# Antibody Fv variants against a HicA family toxin

The target is a bacterial addiction module toxin of the HicA family.

Target sequence: MLFTDVSAERAIKAFEKAGFWLYKHRGAKHAGMTNGTRKITIPRHPRLNPYTLKGIIRDAGLTDEEFKRLL

Starting Fv, with heavy (HC) and light (LC) chains each numbered sequentially: VH: QVQLQQSGPRLVRPSQTLSLTCAISGDSISRLGVASSWIRQSPSRGLEWLGRTVRFFYVTNEYAVSVKSRITVNPDTSRNQFTLQLNSVTPEDTALYYCARIIVEEDKGLRSYWGQGTLVTVSS VL: QSALTQPASVSGSPGQSITISCTGTSSDVRFYTGVTWYQQHPDKAPKVLLYYTSDRASGVSSRFSGSKSGNTASLTISGLQAEDQADYHCSSYAGINRYVFGGGTKLTVL

Backbone model:
Amino acid sequence: MLFTDVSAERAIKAFEKAGFWLYKHRGAKHAGMTNGTRKITIPRHPRLNPYTLKGIIRDAGLTDEEFKRLL
Amino acid sequence: QVQLQQSGPRLVRPSQTLSLTCAISGDSISRLGVASSWIRQSPSRGLEWLGRTVRFFYVTNEYAVSVKSRITVNPDTSRNQFTLQLNSVTPEDTALYYCARIIVEEDKGLRSYWGQGTLVTVSS
Amino acid sequence: QSALTQPASVSGSPGQSITISCTGTSSDVRFYTGVTWYQQHPDKAPKVLLYYTSDRASGVSSRFSGSKSGNTASLTISGLQAEDQADYHCSSYAGINRYVFGGGTKLTVL
Repeated sequence: MLFTDVSAERAIKAFEKAGFWLYKHRGAKHAGMTNGTRKITIPRHPRLNPYTLKGIIRDAGLTDEEFKRLL
Repeated sequence: QVQLQQSGPRLVRPSQTLSLTCAISGDSISRLGVASSWIRQSPSRGLEWLGRTVRFFYVTNEYAVSVKSRITVNPDTSRNQFTLQLNSVTPEDTALYYCARIIVEEDKGLRSYWGQGTLVTVSS
Repeated sequence: QSALTQPASVSGSPGQSITISCTGTSSDVRFYTGVTWYQQHPDKAPKVLLYYTSDRASGVSSRFSGSKSGNTASLTISGLQAEDQADYHCSSYAGINRYVFGGGTKLTVL
């Protein structure tokens, strides 16, 4: 499943619902999030590349269906 | 240098609210991106994560599903501390309670600081 | 029932190497992105030894190493010393909002 219309801000909110929190911010380019056992980096784009987002969802330990429910 | 000092009652009656406090010295509760967490430990269930609070652009909280309906974790910036409130306790909530802070820095990795532990008994 | 299974105890002699396993026991345990390992001495709070499966926390000896294969993470302690006698815990996620610890492993140094 590919998510083709997701901003960085919507993705950040979904990951927060999954237990992740922001721990660093590198200017306007990237957001760092962790849940204490995993670390993910989200490019701060108004529309995320769907293949990049799929990799981030996997690295967060989520299924596509779980991520969809948190959007 | 960073130290966490716990306080709170050791005995709580069933159906009451368990309230614990974790005072921070050597760091600020307002430090961005730091998870301030509560974990408990019992012989029958081992270690259990209960919840945490984090400040970054705003405060976010997360709670374990098993206690989500009964738990609140609150930062207190004026006293540089954070608290646990666990409502409607039963004897199954008897445990050694720890507070902990999780700090993750890109170039320094993960560091954790733990309080001394508070043994709380829930009994008539 | 913990979603992460550890052996209840392991033992070794000084100078030996030992390995402690942490295995996901449900279909929703997701190890491929990270496990945290803790050391806990009697009457003390746990401390983080390894995070992100294999990264050592500050001040942790290189005698402690971590790895994973499939649904099993491993903590290896080489050059075993008397002070390594402690309880060891792993942690990870088992689904959304289920941050879990393994049952713990008591290491005895003989």

All structures and binding changes here are computed by a model, not measured.

## The light-chain loops and CDR-H1

The first mutant is LC Y93F, in CDR-L3, where the tyrosine grazes target G19, N35, T37 and R38. It is predicted to bind worse, so the starting Fv remains the working design. The model gives no reliable pose, but since only the hydroxyl is removed, that group may help among these largely polar neighbours.

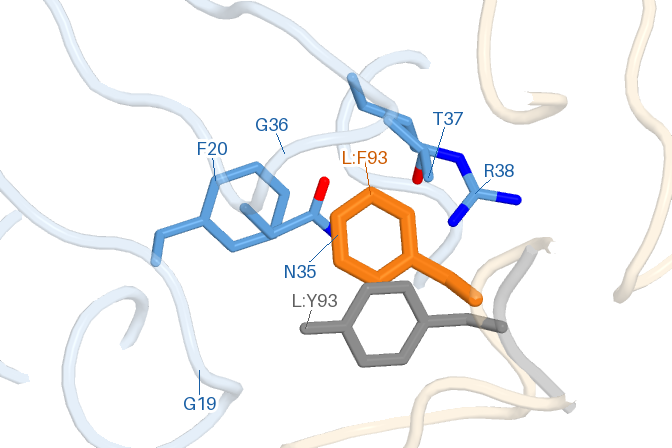
LC Y93F overlaid on the working design's pose near target G19, N35, T37 and R38, with the old side chain gray, the new one orange and target residues blue. Each close-up shows one of several predicted models, with close polar atoms joined by dashes; the text goes by what most predictions agree on, which may be fewer bonds.

LC R30F replaces a CDR-L1 arginine that forms a salt bridge with target E66 and a hydrogen bond to the backbone of target G61. The replacement is predicted to weaken binding greatly. Its new contacts are uncertain, but phenylalanine can supply neither the charge nor the hydrogen bond, which probably accounts for the loss.

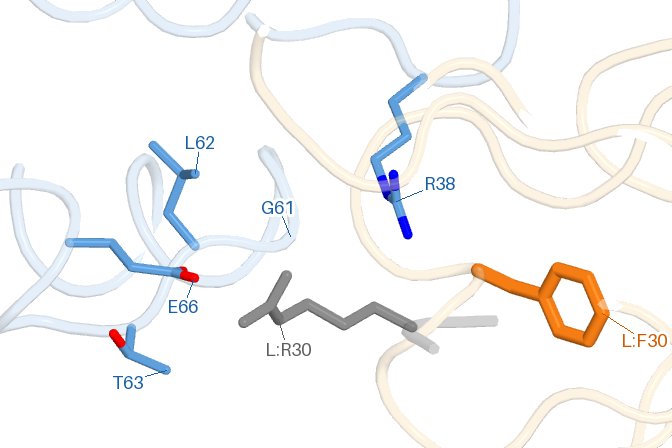
LC R30F overlaid on the working design's pose, beside target R38, G61 and E66.

In LC T36Y, the residue exchanged is a CDR-L1 threonine that hydrogen-bonds to the backbone of target G36. By the model, this mutant is far less likely to bind, and it has no dependable placement. Tyrosine carries its hydroxyl much farther out, so it probably overshoots the backbone that threonine reaches.

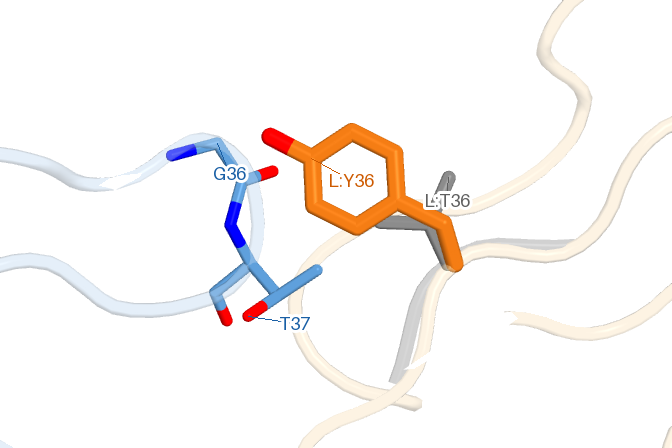
LC T36Y overlaid on the working design's pose, with target G36 and T37.

HC A35K/LC V35H alters the first CDR of each chain. The HC alanine rests against target W21, and the LC valine brushes target T37. The pair is predicted to bind much worse and cannot be placed with confidence. Larger, more polar side chains may crowd these sites, though the effects of the two cannot be separated.

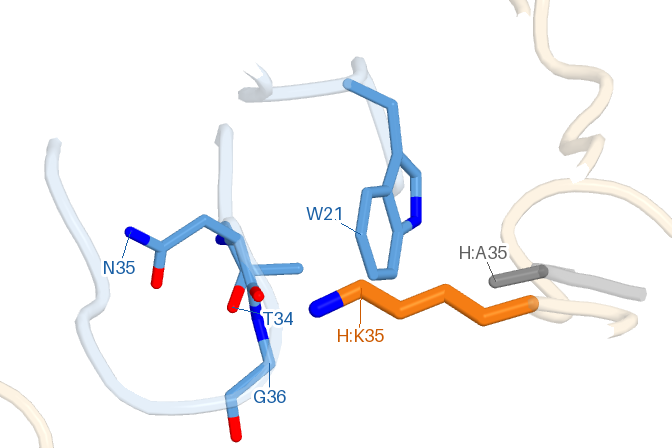
HC A35K overlaid on the working design's pose, near target W21, T34 and N35.

HC G33Y/LC R30F changes a CDR-H1 glycine whose backbone hydrogen-bonds to target W21, along with the arginine that holds target G61 and E66. Predicted binding falls sharply, and no clear pose emerges. Because LC R30F causes a large loss alone, this says little about tyrosine at HC 33.

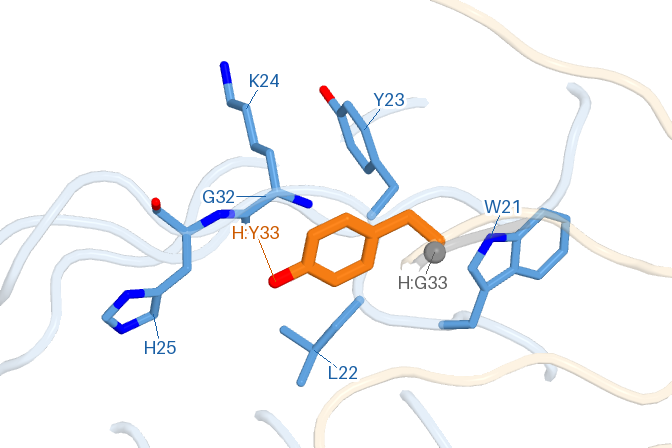
HC G33Y overlaid on the working design's pose, alongside target W21 through H25.

## CDR-H3 and the contacts around target R38

HC E106D shortens a CDR-H3 glutamate that lies against target K24 and forms salt bridges with target K24 and R26. The mutant is predicted to bind far worse. Its geometry is unresolved, but with the charge unchanged, the missing methylene plausibly costs reach or contact with the lysine.

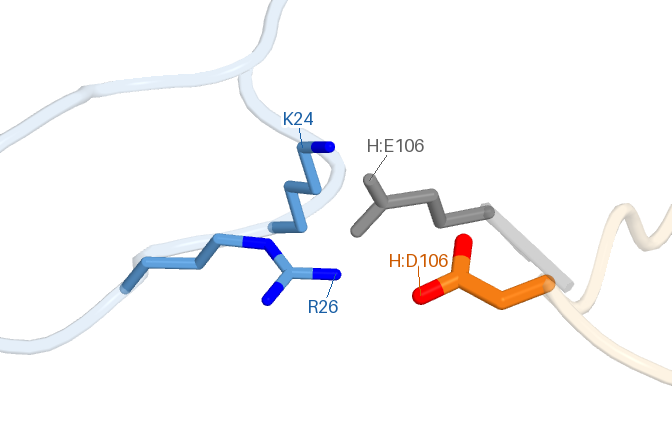
HC E106D overlaid on the working design's pose, with target K24 and R26.

LC Y93A removes the whole ring that skims target G19, N35, T37 and R38. This is predicted to weaken binding severely, and it leaves no trustworthy pose. The loss exceeds that with phenylalanine, suggesting that the ring fills space or supports CDR-L3 more than its light contacts imply.

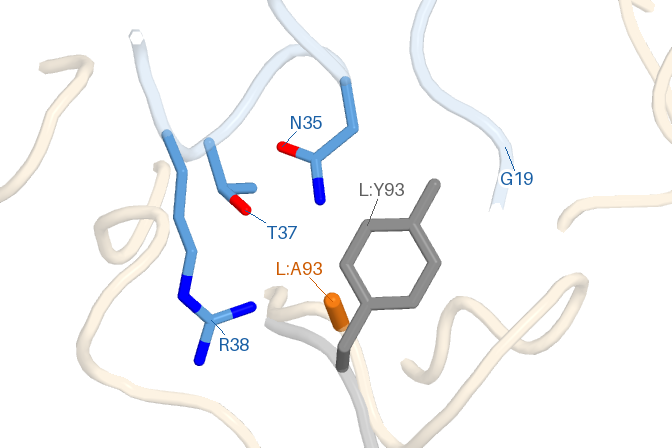
LC Y93A overlaid on the working design's pose, near target G19, N35, T37 and R38.

LC R30N/Y93N puts asparagine in place of both the arginine bonded to target G61 and E66 and the tyrosine beside target T37 and R38. The model finds it much less likely to bind and settles on no arrangement. Neither replacement is tested alone, but a short, neutral amide probably stands in poorly for a long cation or an aromatic ring.

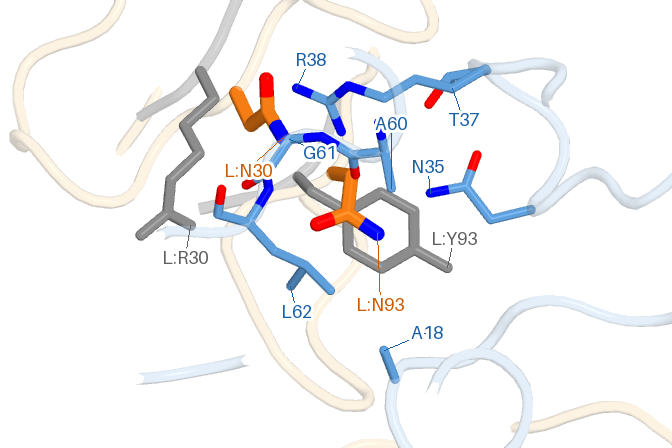
LC R30N/Y93N overlaid on the working design's pose, among target N35, T37, R38, G61 and L62.

LC R30H gives the position facing target G61 and E66 a histidine. It is predicted to bind much worse, with contacts too uncertain to read. Histidine is shorter than arginine and mostly uncharged at neutral pH, so it is unlikely to sustain the salt bridge.

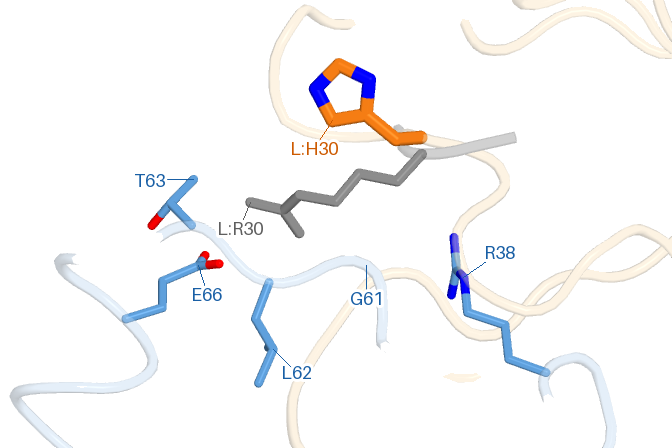
LC R30H overlaid on the working design's pose, beside target R38, G61 and E66.

In CDR-L2, LC Y52R replaces a tyrosine that lies across target T37, R38 and K39. Binding is predicted to weaken greatly, and the complex is poorly defined. A ring can rest on the hydrocarbon stems of those basic residues, whereas another positive charge is probably repelled.

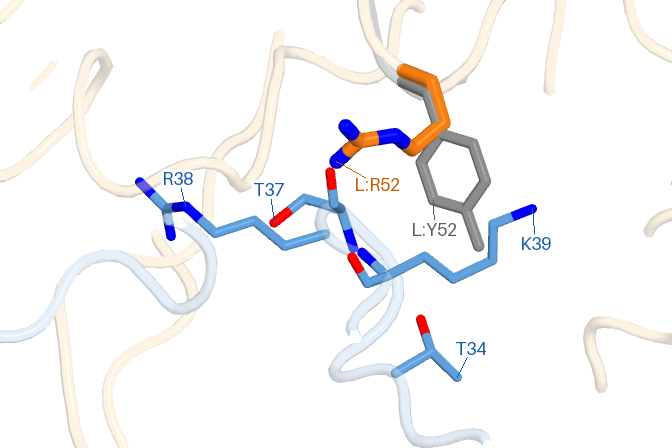
LC Y52R overlaid on the working design's pose, with target T34, T37, R38 and K39.

HC V104Y enlarges a CDR-H3 valine that sits against target Y23. The mutant is far less likely to bind, by the model. No reliable pose shows why, but a site suited to a compact, branched side chain may lack room for a ring.

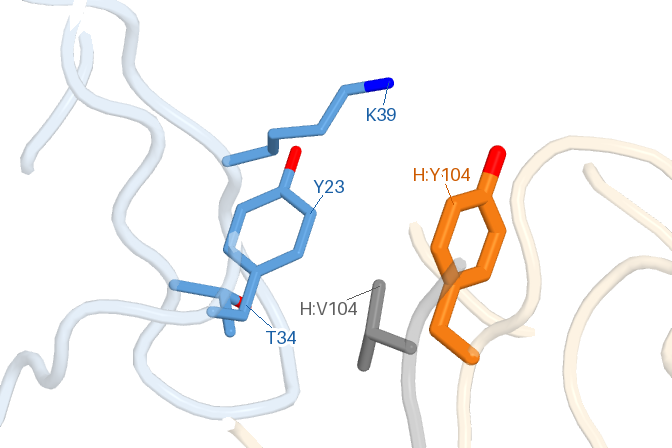
HC V104Y overlaid on the working design's pose, near target Y23, T34 and K39.

## CDR-H2 and the surrounding loops

HC T60V changes a CDR-H2 threonine that makes only glancing contact with target E16. It is predicted to bind far worse and yields no convincing pose. That faint contact does not explain so large a loss, although valine's similar shape points to a role for the hydroxyl.

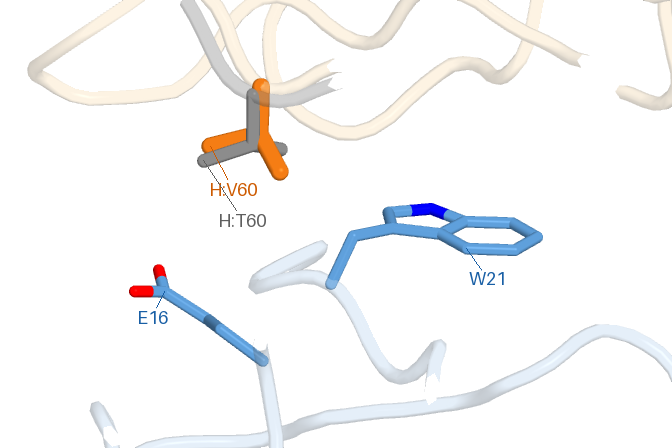
HC T60V overlaid on the working design's pose, with target E16 and W21.

HC V104F/LC S92Q replaces the valine against target Y23 and a CDR-L3 serine at the fringe of target T37 and R38. Together they are predicted to weaken binding greatly, and the new contacts are undetermined. The result fits crowding by a ring at HC 104, though the glutamine may also contribute. The working design is still the starting Fv.

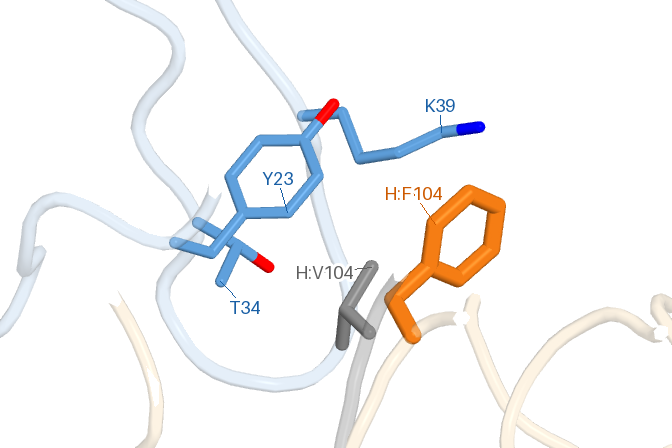
HC V104F with target Y23, T34 and K39.

HC L32S/F56N makes two hydrophobic positions polar. HC L32, in CDR-H1, has no consistent target contact, while HC F56, in CDR-H2, lies along target L22, Y23, K24 and H25. This mutant is predicted to bind far better and becomes the working design.

The pose shifts. HC N56 now rests against target E16 and W21 and hydrogen-bonds to the backbone of target F20, while HC S32 still has no steady partner. HC R52 gains a hydrogen bond to the backbone of target N35. HC T60 gains one to the backbone of target E16 and also meets target K17. In exchange, HC R52 leaves target W21, HC F57 leaves target L22, and HC E106 loses its salt bridge to target R26. The smaller asparagine plausibly lets CDR-H2 settle where it can pair with exposed target backbone, but an indirect effect of the serine is possible, so the gain belongs to the pair.

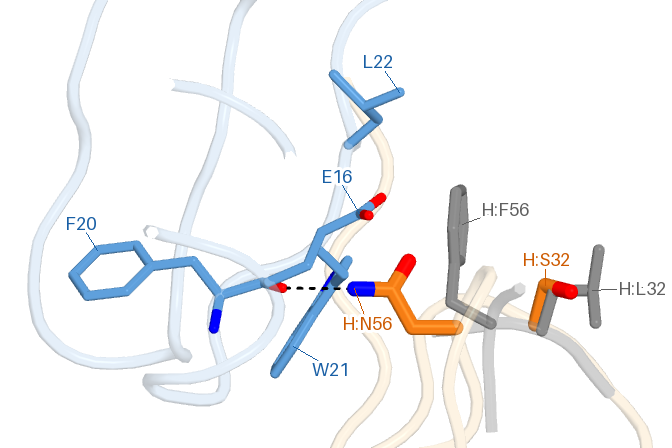
HC L32S/F56N with the previous binder overlaid on the new pose, near target E16, F20, W21 and L22.

HC F57S changes the adjacent CDR-H2 phenylalanine, which in this pose only brushes target E16. The replacement is predicted to strengthen binding and is carried forward. The serine hydrogen-bonds to target E16 through both its backbone and its side chain. Elsewhere, LC I96 gains contact with target A18, and HC V104 loses contact with target Y23. A small hydrogen-bond donor probably suits the glutamate better than a barely engaged hydrophobic ring does.

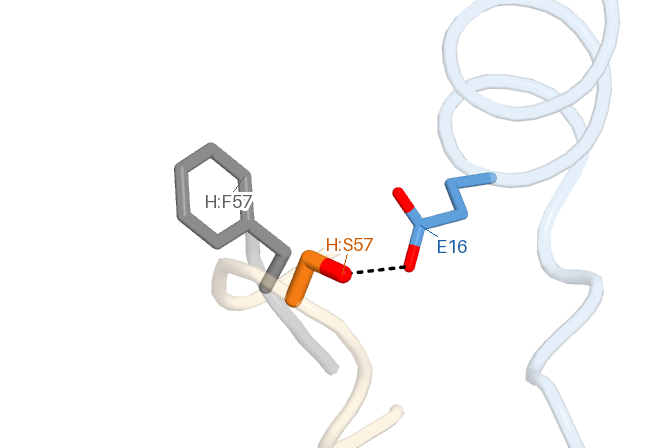
HC F57S beside target E16.

HC G33F/LC R30W introduces two aromatics into this working design. The HC glycine's backbone hydrogen-bonds to target W21. The LC arginine bridges to target E66, touches target G61 and bonds to its backbone, and uses its own backbone to bond to target R38. The mutant is predicted to bind much worse and is set aside.

HC F33 touches target L22, but the hydrogen bond to target W21 is gone. LC W30 keeps the backbone bond to target R38 and lies against target R38 and G61, without the salt bridge or the bond to G61. HC V104 also loses target W21, and HC E106 loses target Y23. Added aromatic surface apparently fails to repay the lost polar bonds, though neither replacement can be blamed alone.

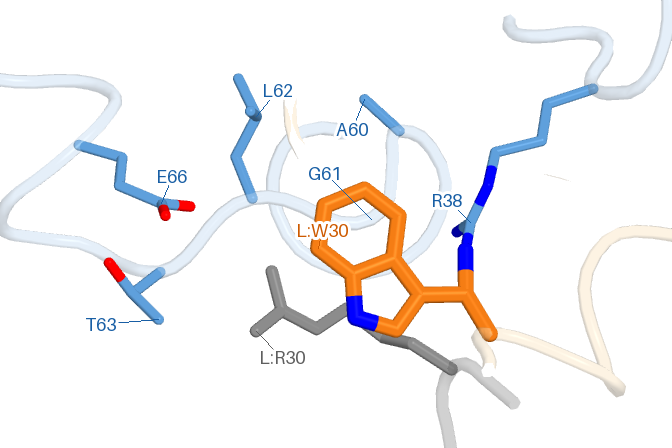
LC R30W with target R38, G61, L62 and E66.

## The interface as a whole

The best design overall is HC L32S/F56N/F57S, with the LC unchanged. It is predicted to bind far better than the starting Fv, and its interface is modelled with confidence.

Final sequence: VH: QVQLQQSGPRLVRPSQTLSLTCAISGDSISRSGVASSWIRQSPSRGLEWLGRTVRNSYVTNEYAVSVKSRITVNPDTSRNQFTLQLNSVTPEDTALYYCARIIVEEDKGLRSYWGQGTLVTVSS VL: QSALTQPASVSGSPGQSITISCTGTSSDVRFYTGVTWYQQHPDKAPKVLLYYTSDRASGVSSRFSGSKSGNTASLTISGLQAEDQADYHCSSYAGINRYVFGGGTKLTVL

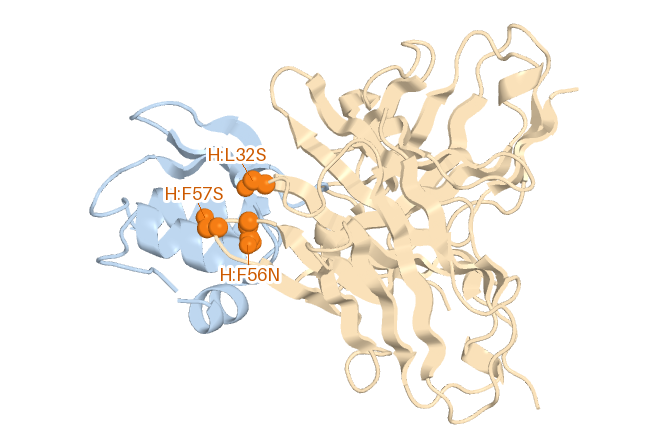
The final complex, with the target pale blue, the binder pale orange and the side chains of HC L32S/F56N/F57S as orange spheres.

The predictions favor a polar CDR-H2 facing target E16 through W21. HC N56 bonds to the backbone of target E16 and F20, HC S57 and T60 bond to target E16, and HC R52 reaches the backbone of target G19 and N35. Small hydrogen-bonding side chains appear preferable to hydrophobic ones at HC 56, 57 and 60, although the evidence for HC N56 comes only alongside HC S32.

Around target W21, the model favors compact residues: glycine at HC 33, alanine at HC 35 and valine at HC 104. Every mutant that enlarges one is predicted to bind worse, but only HC 104 is tested alone. Glutamate is preferred to aspartate at HC 106 in the starting pose, and in the final one it lies against target Y23 and K24 without a salt bridge.

On the LC, the predictions favor arginine at 30 for target G61 and E66, a small threonine at 36, and tyrosines at 52 and 93 around target T37 and R38. They argue against giving up the charge at LC 30, adding a positive charge at LC 52, trimming LC Y93, or trading well-placed hydrogen bonds for aromatic bulk.